# Mutating a nanobody against a bacterial CBM6 domain-containing protein

The target, a bacterial CBM6 domain-containing protein: MFELGDGGIGVMPDPSDNPDNHHRPHHDAGTRISFELANVGDAGGNARVGVEVDGNFVEEWSSDFLNPGDPAVAGFVRLGRLGEGSHNVLIFVNPGSGSRDHTENTFDVV

The starting nanobody, numbered sequentially along its chain: QVQLVESGGGLVQAGGSLRLSCAASGSLDGVLQLGWYRQAPGKQRELVAAILFTGKTSYADSVKGRFTLSRDNAKNTVYLQMNSLKPEDTAVYYCNVEWDGRYWGQGTQVTVSS

Folding the sequences together gives this model.
């Protein structure tokens, strides 16, 4: 069983696509989201995290193999360039059971 | 790109201490994960300790209470203080940065003799 960290979703310009060195999400830069993940269950495995932006599935992130008792890890997903305005990102863990750990963040792109 | 250079490994008797250092070629501002992995012969590389972008520091259960991860932002350097070393801690230790990709140093050998 995997859990998302309590720190929520980080939202920043994507360092691989930020030629003007913006410090906040910007339409002239890519947007990157980040999150923490931990194995809180009894068995090892690879975590899968689904990502939706503005109600649309964008990508599934996968962890390295994680054992119980391993440190928490960071994951990230590049969203590409987003238009100016308000956006919502939702992430969720292991969607196969119909119930899932999830979190969301609403952020502005200027 | 970030280049990472480890130092401080060596041979030590069980119960001893070592301090590993990892110097980065540039600023570590904005990194998502910063820490140490280790790999013993015949085993998979495993995460030992990490500082995450949230400021949280976490440790593998096998090293909690014995290892302390710290950073010096002015020197772009990460340290792993390893106390009460056991033969089971013998491994090559790799500095790791997760940022716009995964970055690794070349590794430093730690050998703990009984």
């Amino acid at each position: 069983m995997f859990e998302l960290g309590d720190g929520g979703i980080g939202v920043m310009p994507d360092p691989s696509d930020n030629p003007d060195n913006h410090h906040r999400p910007h339409h002239d830069a890519g947007t990157r989201i980040s999150f923490e993940l931990a194995n809180v269950g009894d068995a090892g495995g690879n975590a899968r995290v689904g990502v939706e932006v503005d109600g649309n599935f964008v990508e599934e992130w996968s962890s390295d193999f994680l054992n119980p008792g391993d440190p928490a890890v960071a994951g990230f997903v590049r969203l590409g360039r987003l238009g100016e305005g308000s956006h919502n990102v939702l992430i969720f863990v292991n969607p196969g059971s119909g119930s899932r750990d999830h979190t969301e963040n609403t952020f502005d792109v200027v | 790109q970030v280049q990472l250079v480890e130092s401080g490994g060596g041979l030590v008797q069980a119960g001893g201490s070592l301090r590993l250092s990892c110097a980065a070629s540039g600023s570590l501002d904005g990194v998502l994960q910063l820490g140490w992995y280790r790999q013993a012969p015949g085993k998979q590389r495993e995460l030992v300790a990490a500082i995450l972008f949230t400021g949280k520091t976490s440790y593998a259960d096998s090293v909690k209470g014995r290892f302390t991860l710290s950073r010096d932002n002015a020197k772009n350097t990460v340290y792993l203080q390893m106390n009460s070393l056991k033969p089971e801690d013998t491994a090559v230790y790799y500095c790791n940065v997760e940022w716009d990709g995964r970055y690794w140093g070349q590794g430093t050998q730690v050998t703990v003799s009984s």

Every structure and change in binding described here is a computational prediction, unconfirmed by measurement.

## 1. L52K and D100N

The starting nanobody is our reference. Its L52, in CDR2, packs against target E36, A72 and V73. Its D100, in CDR3, rests on target P15 and hydrogen-bonds through its backbone to R78. Should we consider L52K with D100N a downgrade?

Yes, a large predicted downgrade. No reliable pose emerges. Lysine may put a charge where a greasy side chain fits, but we cannot separate the two mutations.

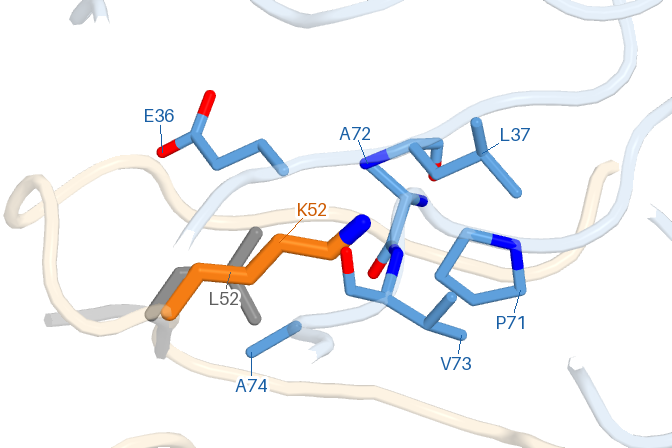
L52K laid onto the reference pose near target E36, A72 and V73, with the old side chain gray, the new one orange and target residues blue. Dashes in these pictures mark polar contacts in a single prediction; the text follows the consensus of the predictions, so the two can differ.

## 2. L52M and T54Y

Near L52 in CDR2, binder T54 touches and hydrogen-bonds to target E36. What would you anticipate from L52M with T54Y?

A steep decline in predicted binding, with no dependable placement on the target. Methionine keeps the hydrophobic character, so its different shape or the bulk of tyrosine may be responsible.

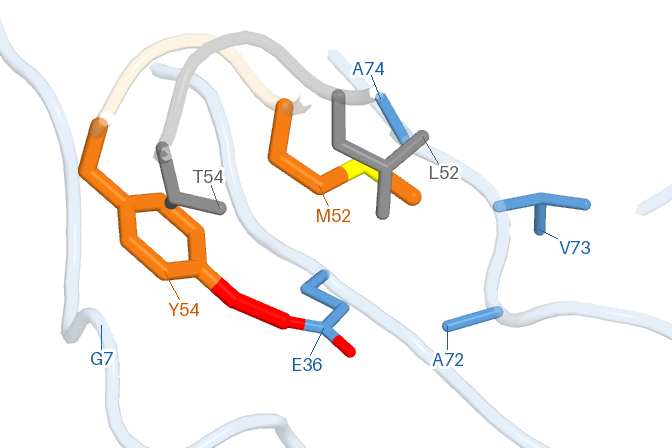
L52M and T54Y near target G7, E36, A72 and V73.

## 3. S58L and W99A

Binder S58, in CDR2, touches target P71 and hydrogen-bonds to the backbone of A72. W99, in CDR3, lies against target P15, and its backbone bonds to R32. Imagine a version with S58L and W99A: how would its affinity compare?

Predicted affinity is far lower, and the pose is uncertain. Leucine lacks serine's hydroxyl and alanine has no ring to cover the proline, so either could matter.

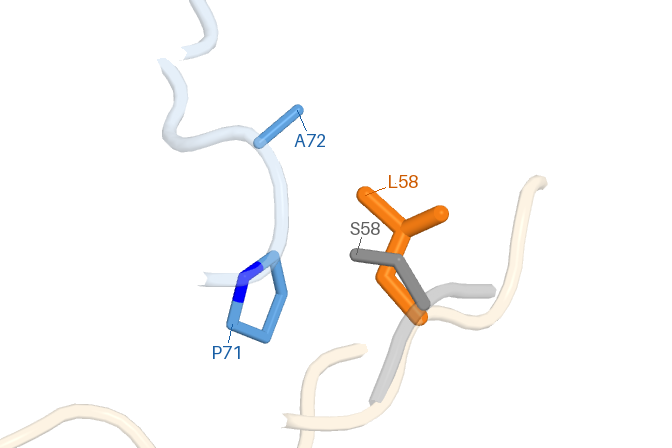
S58L beside target P71 and A72.

## 4. S58R and G101K

S58R replaces that same serine beside target P71 and A72, while G101K changes a CDR3 glycine that grazes target F76 and R78. Is this variant worth pursuing?

No, it is predicted to bind much worse. Binder R58 packs on P71 and A72 and forms a salt bridge with target E36, but loses the hydrogen bond to A72. K101 remains peripheral. The lost bond, or a positive charge near R78, may outweigh the new bridge.

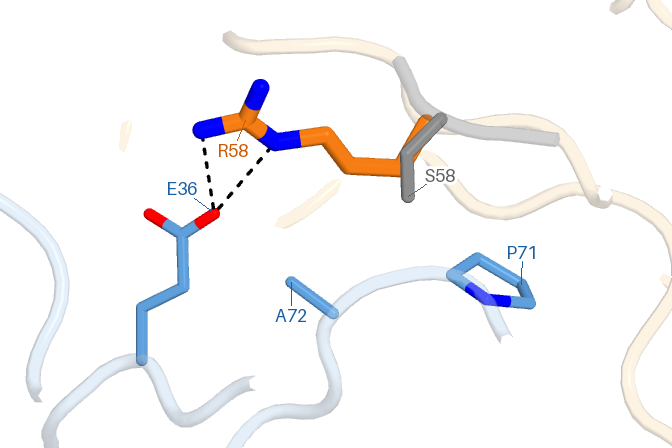
S58R with target E36, P71 and A72.

## 5. L52R and K56N

Binder L52 packs on target E36, A72 and V73, whereas K56, also in CDR2, only brushes E36. Does binding survive L52R with K56N intact?

No, it weakens sharply in the prediction. Yet binder R52 keeps leucine's partners and adds packing on A74, a salt bridge to E36 and a bond to the A72 backbone. N56 bonds to E36, and the binder's G30 backbone to target R32, though binder L32 leaves target S34. These contacts do not explain the decline; the cost of burying polar groups might.

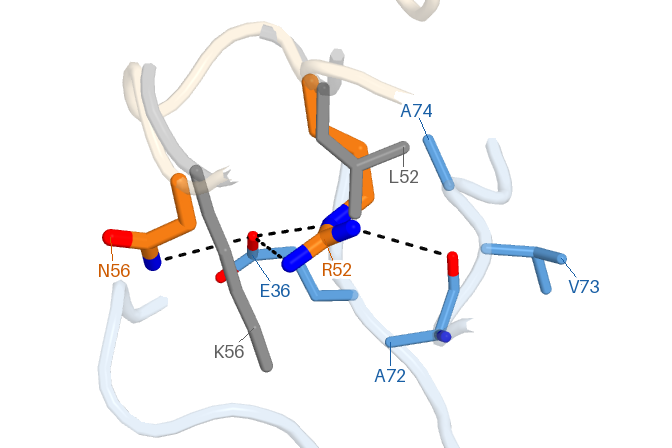
L52R and K56N with target E36, A72, V73 and A74.

## 6. F53G and D100F

Binder F53, in CDR2, spreads across the target strand residues S34, F35, E36 and A74, while D100 meets P15 and R78. Do F53G and D100F make a better or a worse binder?

A much worse one, as modelled. G53 makes no lasting contact, and binder T54 stops packing on E36. F100 keeps both of aspartate's interactions, so the missing ring at 53 is the likelier cause.

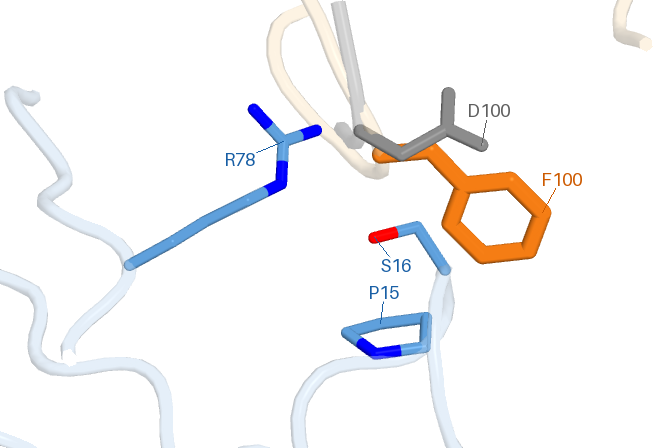
D100F near target P15, S16 and R78.

## 7. F53S and D100E

F53S puts a small polar residue in place of the ring on the target's strands, and D100E lengthens the acid beside target P15. Is this a downgrade?

Yes, predicted binding falls a long way. S53 finds no steady partner, and binder T54 again loses its packing on E36. E100 retains the backbone bond to R78 but leaves P15. Framework Q44 picks up target F65, apparently too little to compensate.

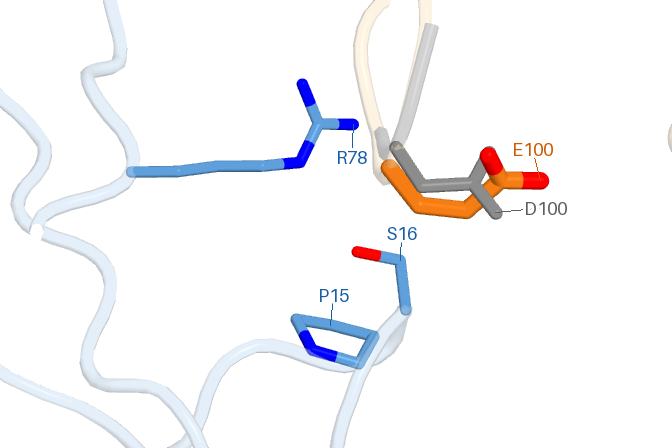
D100E near target P15, S16 and R78.

## 8. F53H and W99Y

Both mutations exchange one aromatic ring for another, F53H over target S34 to E36 and A74, and W99Y against target P15. What outcome would you expect?

A large predicted decline. H53 touches S34 and F35 and hydrogen-bonds to S34, but gives up E36 and A74. Y99 stays on P15 without the backbone bond to target R32, which bonds to binder G30 instead. Histidine may be too small and polar to replace phenylalanine.

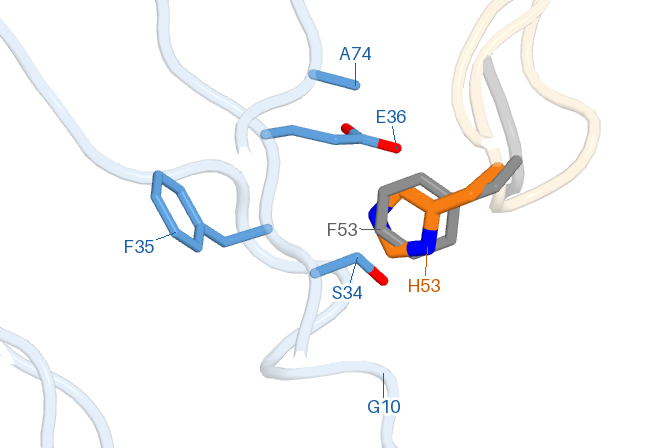
F53H with target G10, S34, F35, E36 and A74.

## 9. K56L and W99Y

Binder K56 skims target E36, and W99 contacts P15 and R32. Suppose only K56L and W99Y separate a design from the reference: how does its affinity compare?

Predicted affinity is higher, and this design becomes the reference. L56 lightly touches E36 and A72, while Y99 preserves both the P15 packing and the backbone bond to R32. The contacts change too little to explain the gain or credit either mutation. Since W99Y is tolerated here, F53H looks the likelier problem in design 8.

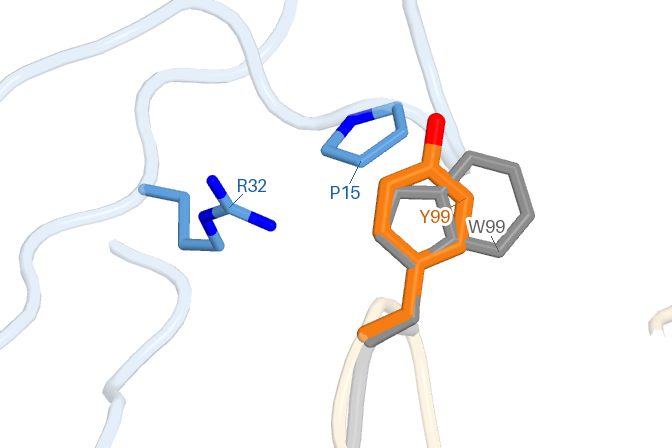
W99Y with target P15 and R32.

## 10. F53Q and Y59L

The reference now carries L56 and Y99. Its F53 still covers the target's strands, and Y59, in CDR2, grazes target G69 and P71. Is F53Q with Y59L worth pursuing?

No, modelled binding is far weaker. Q53 holds no steady contact, L59 stays marginal, and binder S58 loses its bond to A72. New contacts from binder Q44 to target F65 and binder D100 to target S16 seem a poor exchange for the ring.

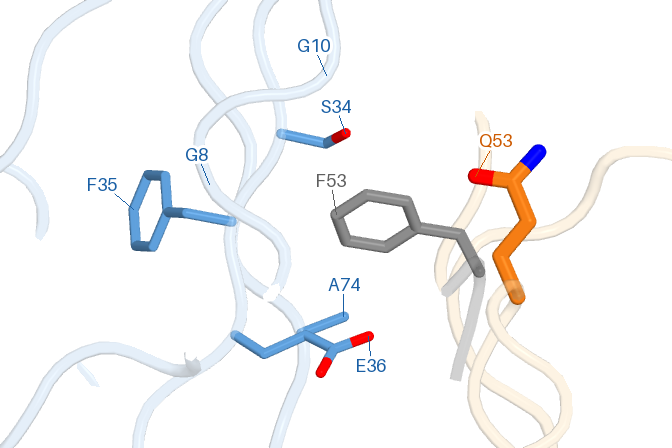
F53Q near target S34, F35, E36 and A74.

## 11. F53I and Y59F

F53I keeps a hydrophobic side chain over target S34 to E36, and Y59F removes a hydroxyl from a residue at the fringe of G69 and P71. Does binding come through intact?

No, it is predicted to weaken greatly. I53 merely brushes E36, F59 remains peripheral, and binder D100 slips off P15. Hydrophobicity alone seems insufficient at 53, where a broad, flat ring may be needed.

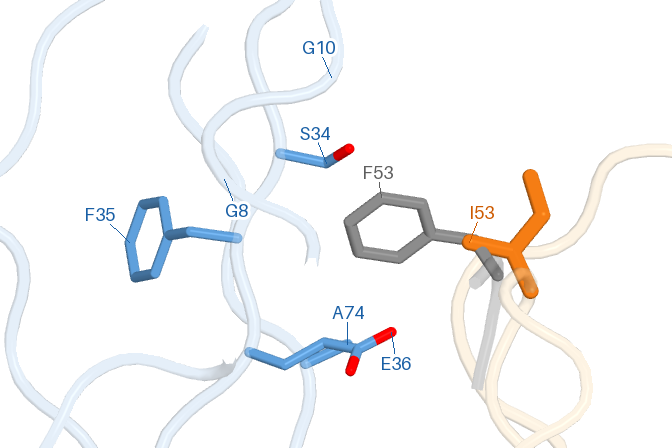
F53I near target S34, F35, E36 and A74.

## 12. G30Q and D100W

Binder G30, in CDR1, just reaches target R32, and D100 contacts P15 and R78. Would you judge G30Q with D100W a better or a worse binder?

Far worse, by prediction. W100 keeps aspartate's contacts, but Q30 has no stable partner and binder L32 loses target S34. Replacing glycine may reshape CDR1, or position 100 may favor its acid near R78; the contacts cannot decide.

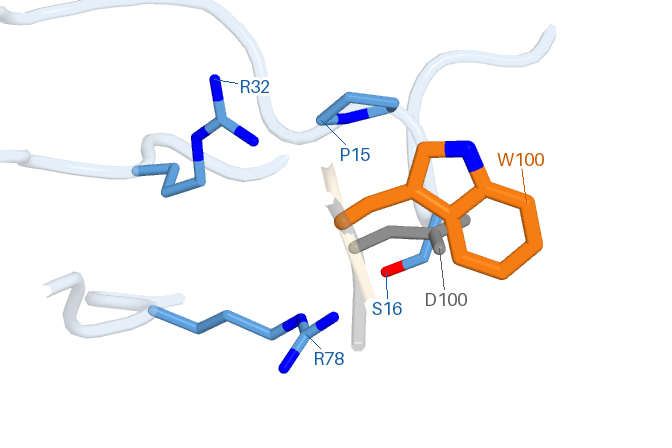
D100W with target P15, S16, R32 and R78.

## 13. S58D and D100L

S58D charges the binder residue that bonds to target A72, and D100L removes the charge beside P15 and R78. Should we call this a downgrade?

Yes, a severe predicted one, without a trustworthy pose. Aspartate at 58 probably cannot donate a hydrogen bond as serine can, and it may repel target E36. D100L could also contribute.

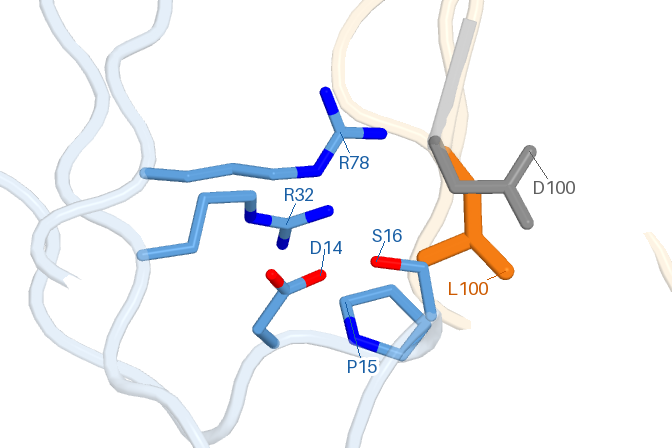
D100L laid onto the reference pose near target P15, S16 and R78.

## 14. A50G and L52G

In CDR2, binder A50 lightly touches target A72, and L52 packs on E36, A72 and V73. What do you anticipate from A50G with L52G?

A major drop in computed binding. G50 loses steady contact and G52 only grazes E36. Binder F53 trades target A74 for G10 and a backbone bond to E36, Q33 gains packing on A74, and T54 lets go of E36. The loop seems to resettle without making up for the lost leucine.

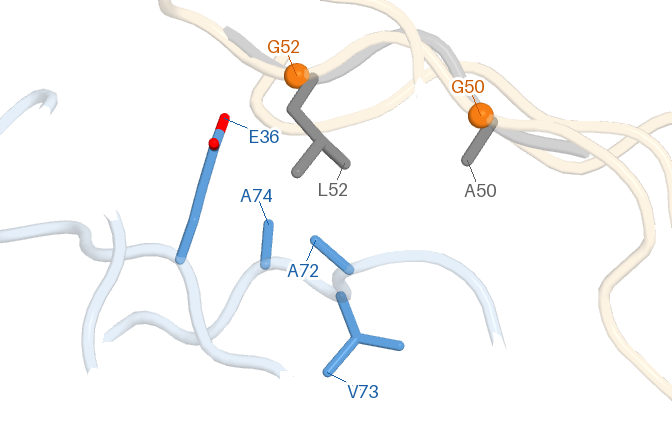
L52G and A50G near target E36, A72, V73 and A74.

## 15. A50P and L52Q

Picture the same two binder positions, beside target A72 and V73, changed by A50P and L52Q. How would affinity compare with the reference?

It is predicted to be much lower, and no convincing pose is found. Proline may distort the binder's backbone, while glutamine brings a polar group to a largely nonpolar patch.

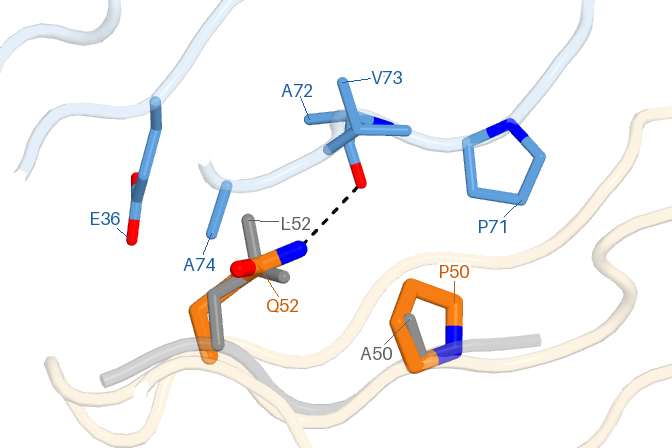
L52Q and A50P near target E36, P71, A72 and V73.

## 16. F53D and Y99F

F53D places an acid where the ring meets target S34 to E36. Y99F removes the hydroxyl from the binder residue contacting P15 and R32. Is the pair worth pursuing?

No, expected binding is far poorer. D53 makes only a hydrogen bond to S34. F99 keeps P15 but loses the backbone bond to R32, and binder D100 leaves P15. Lost packing and repulsion from E36 are plausible causes.

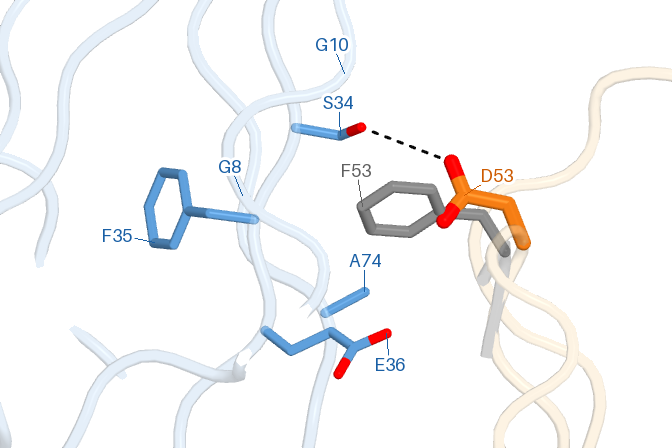
F53D near target S34, F35, E36 and A74.

## 17. F53N and Y99Q

F53N and Y99Q substitute amides for the binder rings lying on the target's strands and on P15. Does binding survive?

No, the prediction shows a heavy loss and leaves the pose unresolved. Neither amide offers a broad nonpolar face, so both contact patches may suffer.

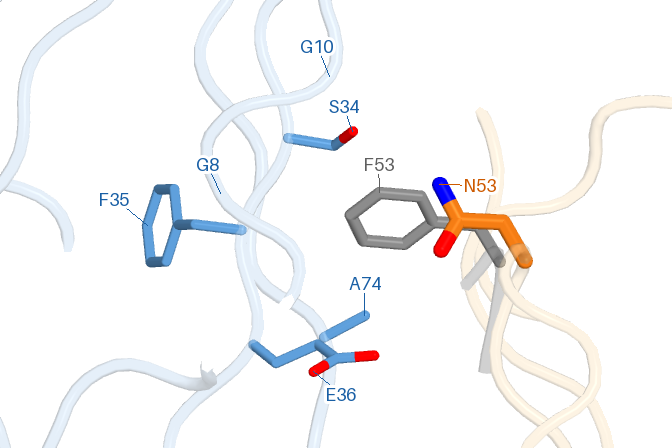
F53N laid onto the reference pose near target S34, F35, E36 and A74.

## 18. E98L and G101E

In CDR3, binder E98 has no steady target contact, and G101 grazes target F76 and R78. Do E98L and G101E give a better or a worse binder?

A better one, as modelled, and it becomes the reference. L98 packs on target A74 and F76, while E101 makes no lasting contact. Binder T54 gains target G7, and binder R102 loses its salt bridge to target D64. Leucine covering a hydrophobic patch is the natural explanation, though no design tests it alone.

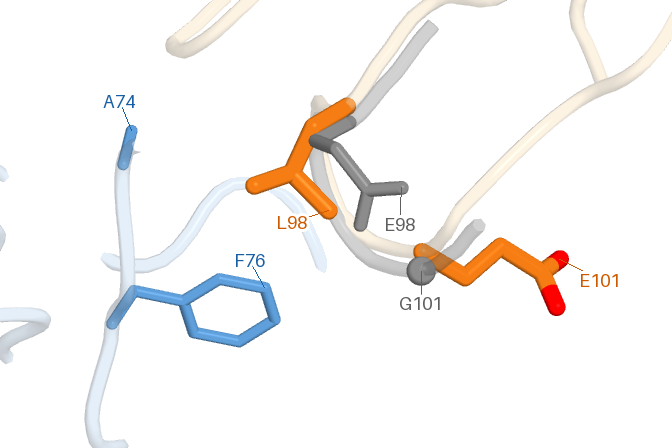
E98L and G101E with target A74 and F76.

## 19. L32G and S58D

The reference now includes L98 and E101. Binder L32, in CDR1, packs on target R32, S34 and F76, and S58 contacts P71 and A72. Is L32G with S58D a downgrade?

Yes, a large one in the prediction, with no credible pose. Glycine removes the side chain covering that strand surface, and S58D probably disrupts the bond to A72, so either may be responsible.

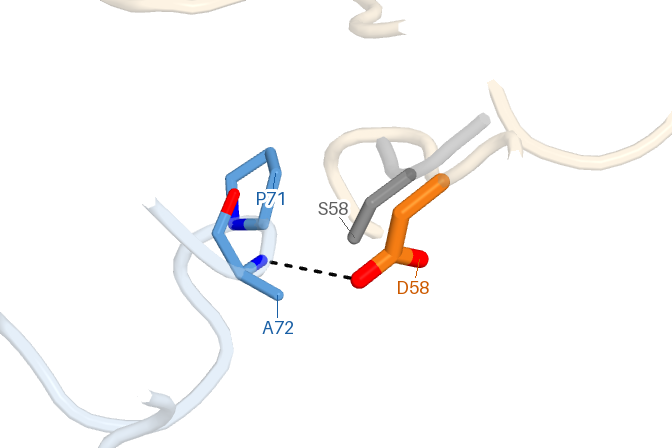
S58D beside target P71 and A72.

## The best design

Design 18 is the best overall, carrying K56L, E98L, W99Y and G101E. It is predicted to bind far better than the starting nanobody, with a confidently modelled interface.

Its sequence: QVQLVESGGGLVQAGGSLRLSCAASGSLDGVLQLGWYRQAPGKQRELVAAILFTGLTSYADSVKGRFTLSRDNAKNTVYLQMNSLKPEDTAVYYCNVLYDERYWGQGTQVTVSS

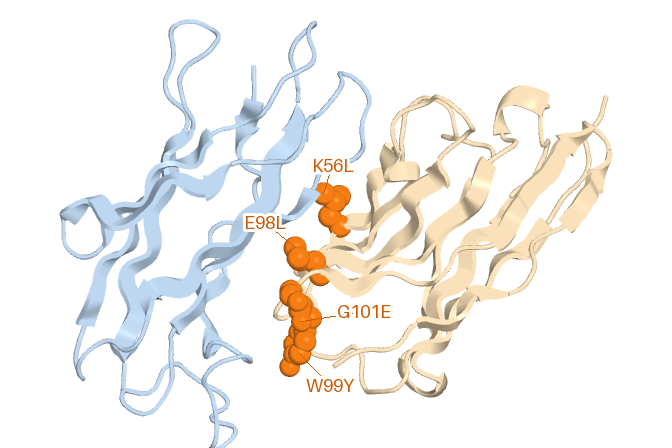
The final complex, with the target pale blue, the binder pale orange and side chains that differ from the start as orange spheres.

## What this target wants from a binder

The predictions favor nonpolar cover over the target's strands. Binder F53 lies across S34, F35, E36 and A74, and every design replacing it fares much worse. Leucines surround it: binder L32 on target R32, S34 and F76, L52 on E36, A72 and V73, and L98 on A74 and F76.

They also favor small hydroxyl side chains at binder T54 and S58, bonding to target E36 and the A72 backbone. Binder Q33 bonds to the A74 backbone, framework L47 and A60 pack on P71, and D61 pairs with the G69 backbone. In CDR3, an aromatic residue at 99, tyrosine in the best design, joins D100 on target P15, with their backbones bonding to R32 and R78.

The predictions argue against shrinking the hydrophobic anchors, making them polar, putting bulk or charge at 58, or replacing D100. Salt bridges to E36 from binder positions 52 or 58 do not rescue the designs that form them. Because mutations come in pairs, each single-position preference is an inference, but both predicted gains keep the anchors hydrophobic and include a leucine in place of a charged residue that was making little contact.